The target is a sterol-binding protein from Saprospirales, possibly a single domain of it, and the binder is a nanobody directed at a methionine-rich patch on its surface.

Target sequence: MTFEEFKAGVEKAGAKAPNLGKSLKLNLDEGTIHIDMTGDNGAVVTEEDKEADTVVTTNVDTLDQLRTGQLNPMMAMMGGKVKIKGDMGLAMKLQGLLS

Starting nanobody: QVQLVESGGGLVQPGGSLRLSCAASGFEDSGLPIDFMGWFRQAPGQGLEAVAAIPVRSGRTYYADSVKGRFTISRDNSKNTLYLQMNSLRAEDTAVYYCAAETSSYDYGGIFELYWGQGTLVTVSS

The predicted pose of the binder on its target:
Amino acid sequence: MTFEEFKAGVEKAGAKAPNLGKSLKLNLDEGTIHIDMTGDNGAVVTEEDKEADTVVTTNVDTLDQLRTGQLNPMMAMMGGKVKIKGDMGLAMKLQGLLS
Amino acid sequence: QVQLVESGGGLVQPGGSLRLSCAASGFEDSGLPIDFMGWFRQAPGQGLEAVAAIPVRSGRTYYADSVKGRFTISRDNSKNTLYLQMNSLRAEDTAVYYCAAETSSYDYGGIFELYWGQGTLVTVSS
Repeated sequence: MTFEEFKAGVEKAGAKAPNLGKSLKLNLDEGTIHIDMTGDNGAVVTEEDKEADTVVTTNVDTLDQLRTGQLNPMMAMMGGKVKIKGDMGLAMKLQGLLS
Repeated sequence: QVQLVESGGGLVQPGGSLRLSCAASGFEDSGLPIDFMGWFRQAPGQGLEAVAAIPVRSGRTYYADSVKGRFTISRDNSKNTLYLQMNSLRAEDTAVYYCAAETSSYDYGGIFELYWGQGTLVTVSS
């Protein structure tokens, strides 16, 4: 899966995202995705590398494996494939968003 | 309602010991069977660090290199309670410790959900 294909999926899922009052940055090997969930008309998804309440550091292959259930999230974090900094409550909601 | 409640945190001197507990409730009643439980920690200004994980069924436990030989993860299935025995504590072990539980559903292609407690503070200082 390419970065562009993954971003398109995030944009599609983000269109249905509720206003969580927070922002999320995916800091990927392939590029940056910033997801602003502070609006009432779905998330605003950009490639802008700016501050976010939660930063998830990983890569596209790992996120696709998590989305498809091929990788266990506990094991991904234990193995260092996914790193999270910031608001933990938002990280939990991210998994639901990507499914 | 599913809930994870951590306890056992506090202030302890370097070289000391502390035992953390995490009580899990509501998961079976909500149809959310737990497959794994684990401990994570976050020091001030740092990212989340994985500490240890244990499968609910038989299988391999996992430890971060920084805690191997000092920390022991265990679980009491009859009480649905996760433990972390922390020995030989160091200043760098100071963090908020979070309990995590992972559930899964094959009805949705093996999608996993990860649930978190509110955390318990461990301070290691003289």

The site centres on the target's helical residues P73, M74, M75, M77 and M78, along with M88, M92 and Q95, bordered by loop residues such as N72 and a strand carrying I84. The nanobody meets it with both its CDR loops and its framework residues F40, L48, A50 and W116. All structures and outcomes here are computed predictions, untested by experiment.

Each candidate is built on, and compared with, the working design, meaning the best so far. Replacements always refer to the nanobody.

## Candidate 1: F112→T/L114→I

The CDR3 pair F112→T/L114→I is predicted to be tolerated, with no gain, so the working design stays. T112 keeps the contact with target P73 and the backbone hydrogen bond to target Q95. Position 114 loses its own backbone bond to Q95 but now lies against target P73 and M74, so the added packing may offset the lost bond.

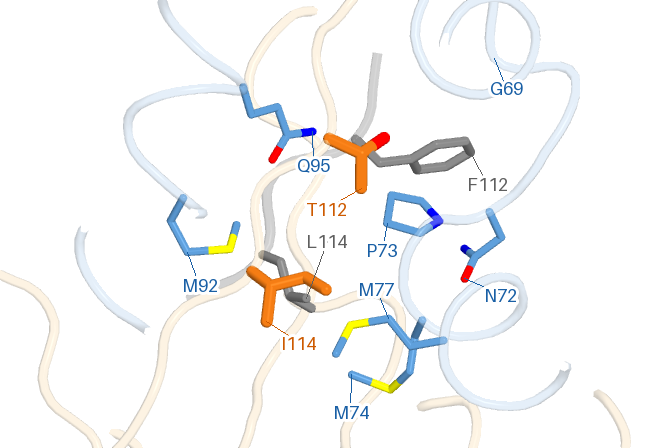
F112→T/L114→I near target P73, M74 and Q95, with old side chains in gray, new ones in orange and target residues in blue. Only one of the repeated predictions is pictured each time, with dashes for its possible hydrogen bonds; the text follows the consensus of the predictions, so the two can differ.

## Candidate 2: L114→H

With L114→H, the nanobody is predicted to bind worse. The leucine's backbone hydrogen-bonds to target Q95, whereas the histidine variant cannot be placed reliably on the target. A polar ring probably suits the nearby methionines less well than an aliphatic side chain does.

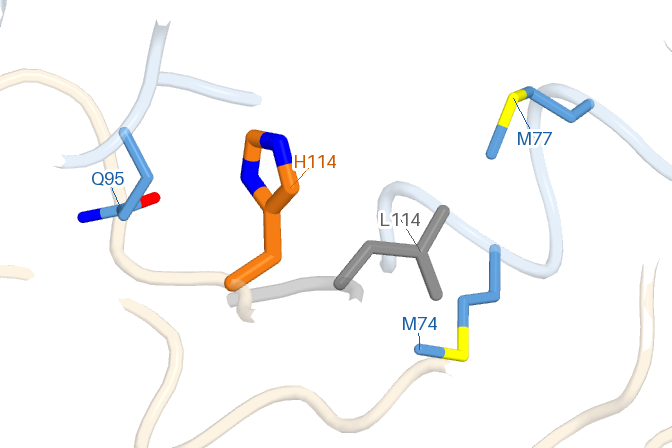
L114→H with target M74, M77 and Q95.

## Candidate 3: G109→T

G109→T, in CDR3, leaves predicted binding about the same. Neither residue makes a persistent contact with the target, which may explain the indifference. The working design keeps its glycine.

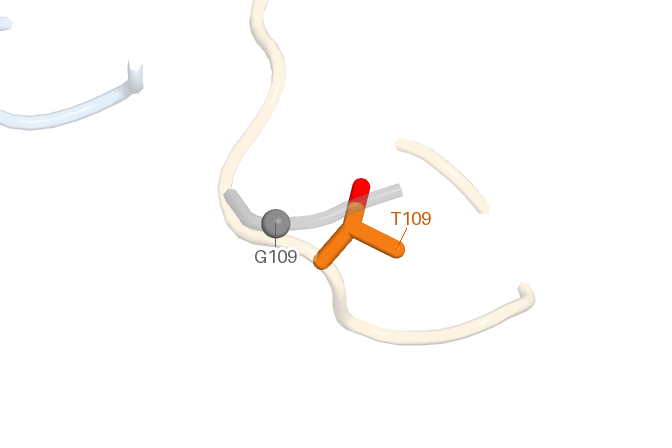
G109→T, with no target residue near enough to be drawn.

## Candidate 4: F112→L

F112→L is predicted to be tolerated, but is not carried forward. Like phenylalanine, leucine rests against target P73 and bonds to target Q95 through its backbone. An aromatic ring seems unnecessary for either interaction.

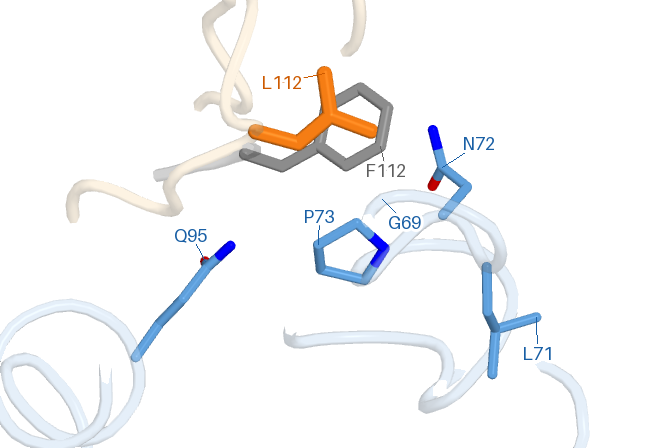
F112→L among target G69, L71, N72, P73 and Q95.

## Candidate 5: E102→G

The CDR3 replacement E102→G is predicted to be severely damaging. The glutamate lies against target P73 and M74 and hydrogen-bonds to both N72 and the backbone of M74. With glycine, no dependable binding arrangement emerges. The likely cause is the loss of a polar anchor that orients the nanobody on an otherwise greasy surface.

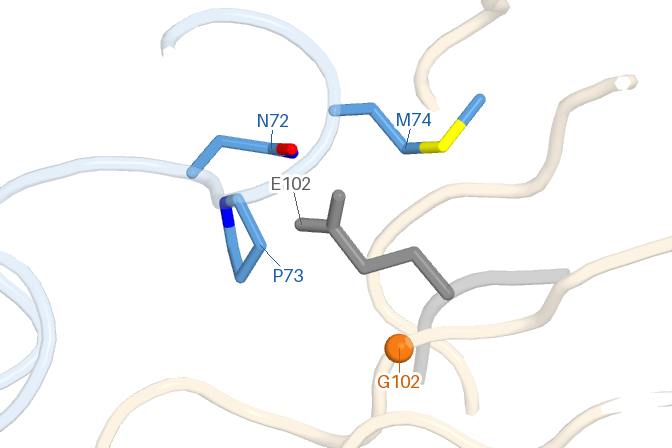
E102→G beside target N72, P73 and M74.

## Candidate 6: Y62→F

The modelled interface holds level with Y62→F in CDR2. Without its hydroxyl, the ring contacts target M78 instead of M75. Exchanging one methionine partner for another appears to be an even trade, and tyrosine stays.

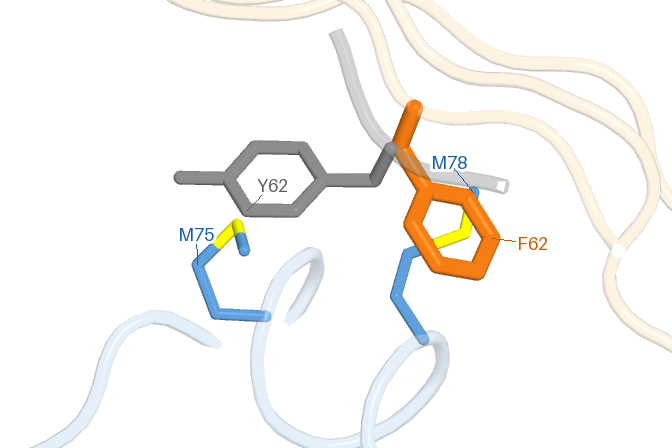
Y62→F with target M75 and M78.

## Candidate 7: G38→Y

After G38→Y in CDR1, the modelled interface deteriorates sharply. Glycine only grazes target M74, and the tyrosine variant has no well-defined position on the target. There is probably too little room here for a large ring.

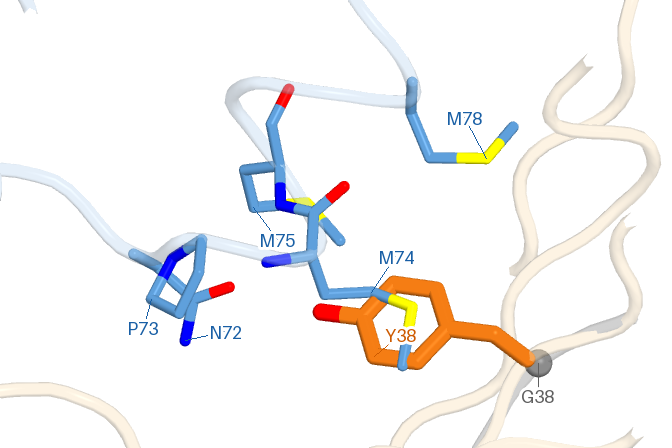
G38→Y laid onto the working design's pose, with target N72, P73, M74, M75 and M78.

## Candidate 8: Y62→A

Y62→A is predicted to bind about as well as the working design, which is retained. The tyrosine's packing against target M75 gives way to a glancing contact with M78. Since the whole ring can go at no evident cost, position 62 appears to contribute little.

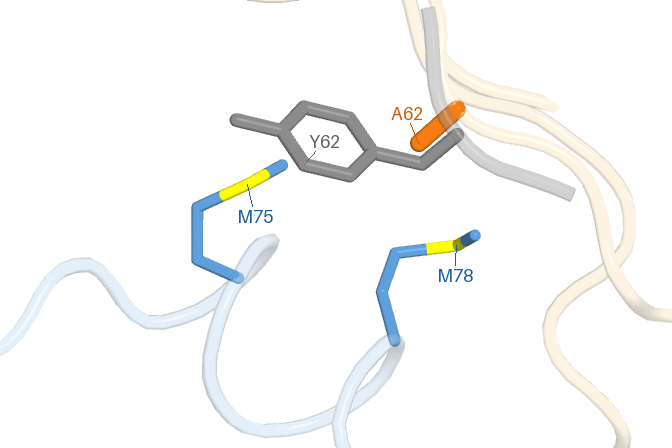
Y62→A near target M75 and M78.

## Candidate 9: E102→Y

E102→Y is predicted to be damaging. It removes the carboxylate that bonds to target N72 and the M74 backbone, and the binding geometry becomes uncertain. Tyrosine can form hydrogen bonds too, but its hydroxyl sits at the end of a rigid ring and presumably cannot reproduce these.

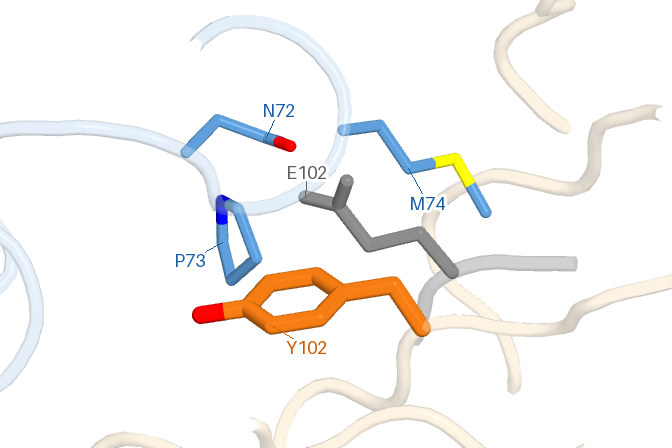
E102→Y with target N72, P73 and M74.

## Candidate 10: G110→T/E113→H

Together, G110→T/E113→H in CDR3 are predicted to be tolerated, without displacing the working design. T110 brushes target S99, where glycine had no lasting contact, and position 113 shifts its faint contact from target Q95 to P73. Binder F112 also picks up target L66, but these peripheral changes bring no net benefit.

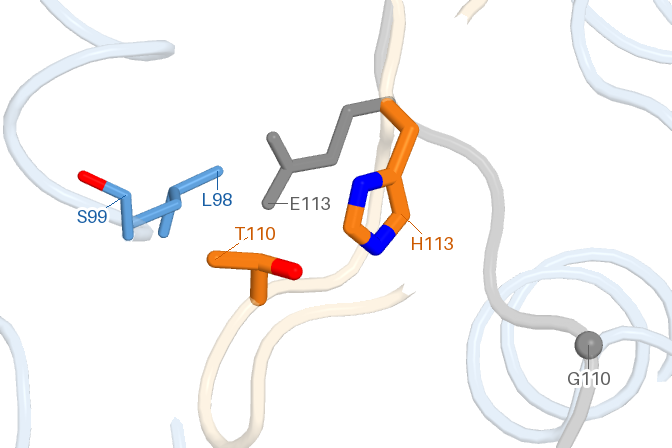
G110→T/E113→H near target L98 and S99, with the old binder laid onto the new pose.

## Candidate 11: Y62→R/E102→G

The candidate carrying Y62→R/E102→G is predicted to bind worse. It gives up both the tyrosine against target M75 and the glutamate bonded to target N72 and M74, and its placement is unreliable. Losing E102 could be explanation enough. The penalty is smaller than for E102→G alone, a difference the contacts do not explain.

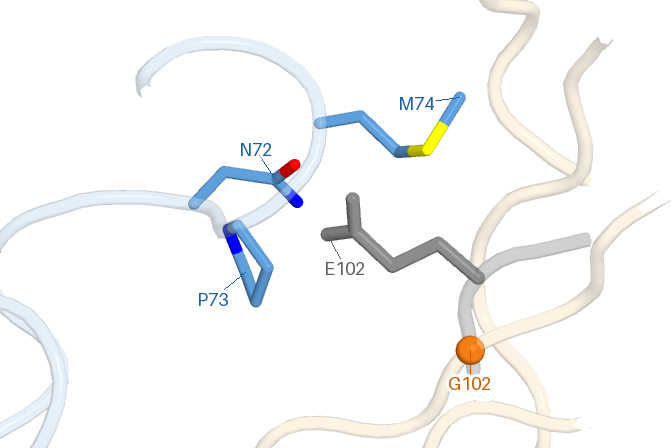
The E102→G replacement of this pair, with target N72, P73 and M74.

## Candidate 12: G38→N/G109→M

G38→N/G109→M is predicted to be highly damaging. Of the two glycines, only G38 reaches the target, lightly at M74, and the variant yields no trustworthy complex. Suspicion falls on position 38, since 109 accepts threonine and a polar amide may sit poorly against methionine, but neither replacement is tested alone.

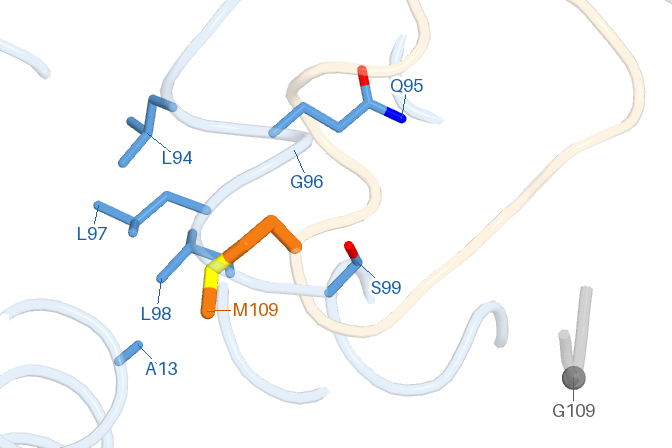
G109→M laid onto the working design's pose, with target A13 and the stretch from L94 to S99.

## Candidate 13: E102→R

With E102→R, the modelled interface deteriorates. A long, positive hydrogen-bond donor replaces the acceptor that engages target N72 and the M74 backbone, and the nanobody no longer settles convincingly on the site. Glycine, tyrosine and arginine all lose ground, suggesting that this position needs glutamate's particular reach and acceptor chemistry.

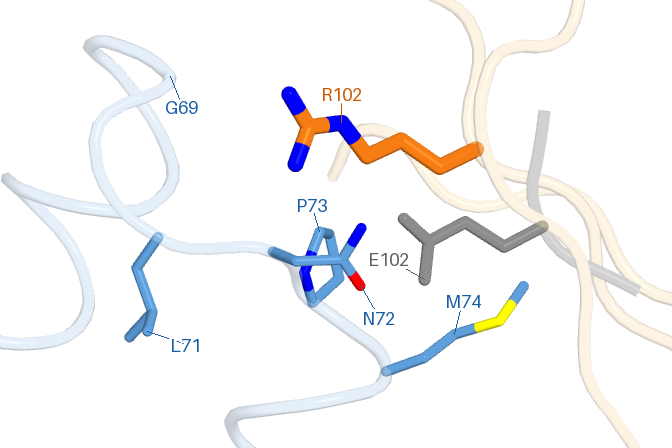
E102→R among target G69, L71, N72, P73 and M74.

## Candidate 14: G38→A

G38→A is predicted to bind far better and becomes the working design. The added methyl group turns a marginal contact with target M74 into real packing. It plausibly fills a small hydrophobic gap that would suit neither bulky tyrosine nor polar asparagine.

The surrounding interface adjusts as well. Binder Q42, Y98 and L114 gain contacts with target M88, M92 and M74, respectively, while binder F36 and A53 let go of M74, and Y62 of M75. Some of the benefit may therefore come from the nanobody seating itself differently.

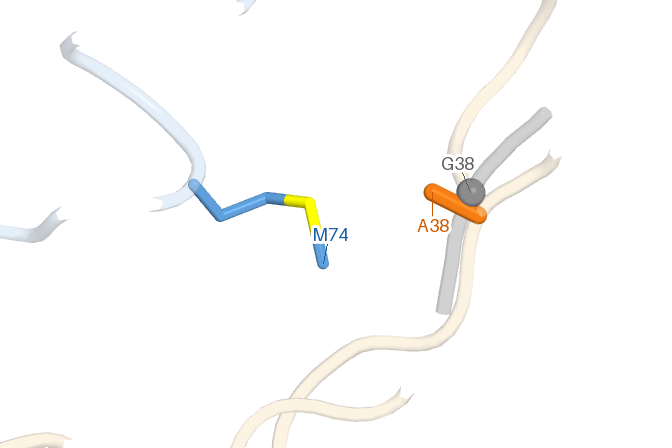
G38→A beside target M74.

## Candidate 15: L114→W

On the design now carrying A38, L114→W is predicted to bind much worse. Leucine here nestles against target P73 and M74 while its backbone bonds to Q95; with tryptophan, the complex is poorly defined. Taken with the histidine and isoleucine results, this suggests a space shaped for a medium aliphatic side chain.

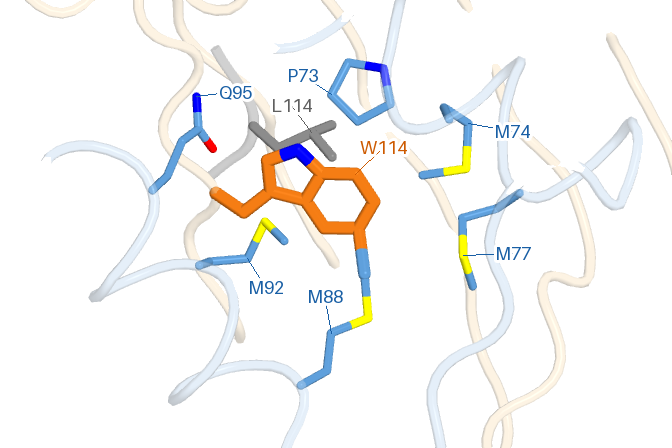
L114→W with target P73, M74, M77, M88, M92 and Q95.

## Candidate 16: E113→R

E113→R is predicted to be advantageous and joins A38 in the working design. Both side chains merely skim target Q95, so direct contacts do not account for the gain. The target has more acidic than basic residues, making a longer-range electrostatic benefit one possibility.

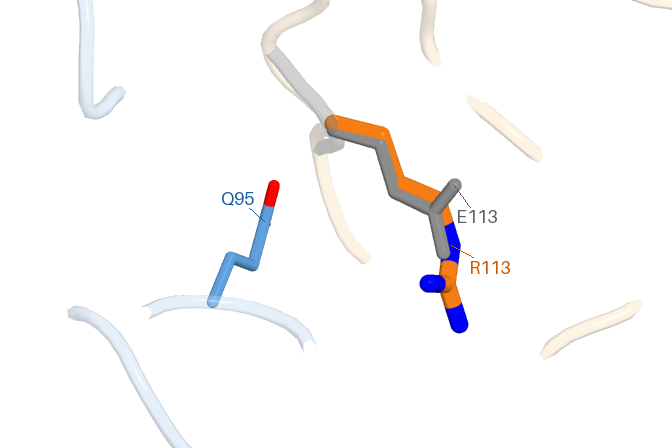
E113→R near target Q95.

## Candidate 17: F36→L/A101→F

With F36→L/A101→F, in CDR1 and CDR3, the modelled interface improves, and both replacements are carried forward. L36 lies against target M74, whereas F36 was contacting M75. Position 101 remains only in light contact with M74 despite its new ring, and binder E102 loses its packing against target P73. Closer enclosure of M74 is a plausible explanation, but neither replacement can be credited separately.

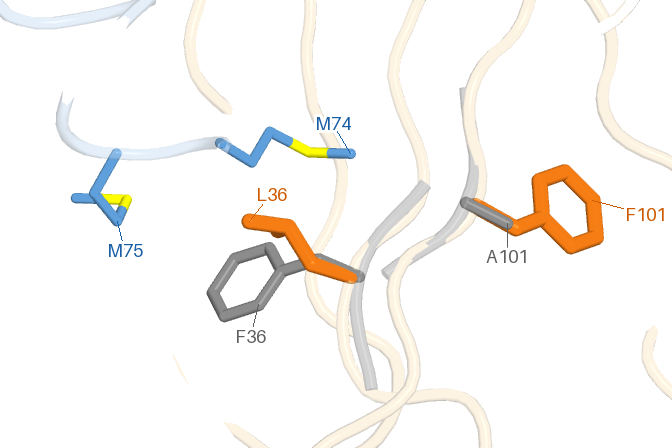
F36→L/A101→F with target M74 and M75.

## Candidate 18: F112→W/R113→N

F112→W/R113→N is predicted to be damaging and is set aside. In the working design, F112 spreads over target G69, L71, N72 and P73, with its backbone bonded to Q95. Tryptophan keeps that packing and adds target Q70, but the hydrogen bond disappears, and N113 lacks arginine's faint contact with Q95. The lost bond, the lost positive charge or both could be responsible.

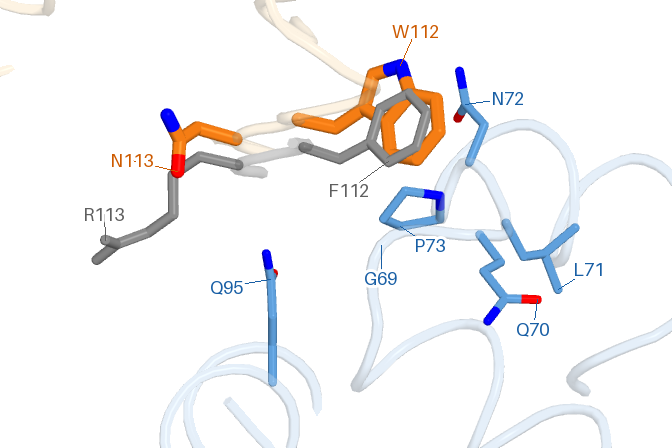
F112→W/R113→N with target G69 through P73, and Q95.

## The resulting design and what the target wants

The best design of the series is candidate 17, which carries F36→L/G38→A/A101→F/E113→R. It is predicted to bind far better than the starting nanobody, and its interface is modelled with confidence.

Final sequence: QVQLVESGGGLVQPGGSLRLSCAASGFEDSGLPIDLMAWFRQAPGQGLEAVAAIPVRSGRTYYADSVKGRFTISRDNSKNTLYLQMNSLRAEDTAVYYCAFETSSYDYGGIFRLYWGQGTLVTVSS

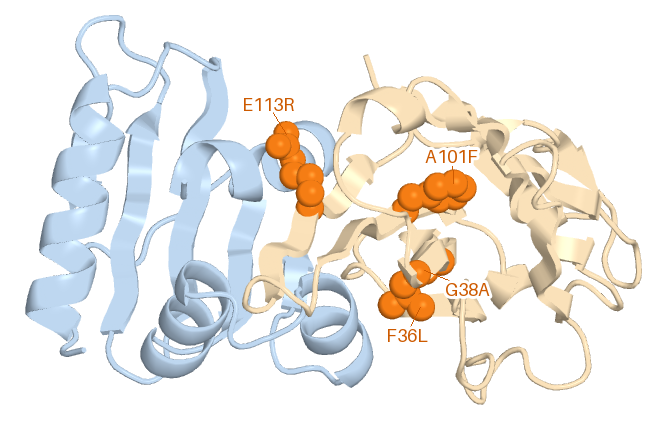
The whole final complex, with the target in pale blue, the binder in pale orange and the side chains that differ from the start as orange spheres.

The predictions favor a hydrophobic face fitted closely around the target's methionines. Target M74 is central, surrounded by binder L36, A38, F40, E102 and L114. Binder A50, A53 and Y62 cover M78, while F40, L48, Y98 and W116 share M77, M88 and M92. At the edge, binder L48 forms a backbone-to-backbone hydrogen bond with target I84, and binder Q42 bonds to the backbone of target G86. The framework residues are never varied, so their importance is inferred from contacts alone.

The clearest predicted preferences are for alanine at 38, glutamate at 102 to bond with target N72 and the M74 backbone, and a medium aliphatic residue at 114. Arginine is favored over glutamate at 113, and L36 and F101 are supported as a pair. Position 112 accepts several side chains that preserve its contact with target P73 and its backbone bond to Q95, while 62, 109 and 110 appear permissive in the starting design. The changes to avoid, on these predictions, are replacing E102, putting a bulky or probably a polar residue at 38, and introducing histidine or tryptophan at 114.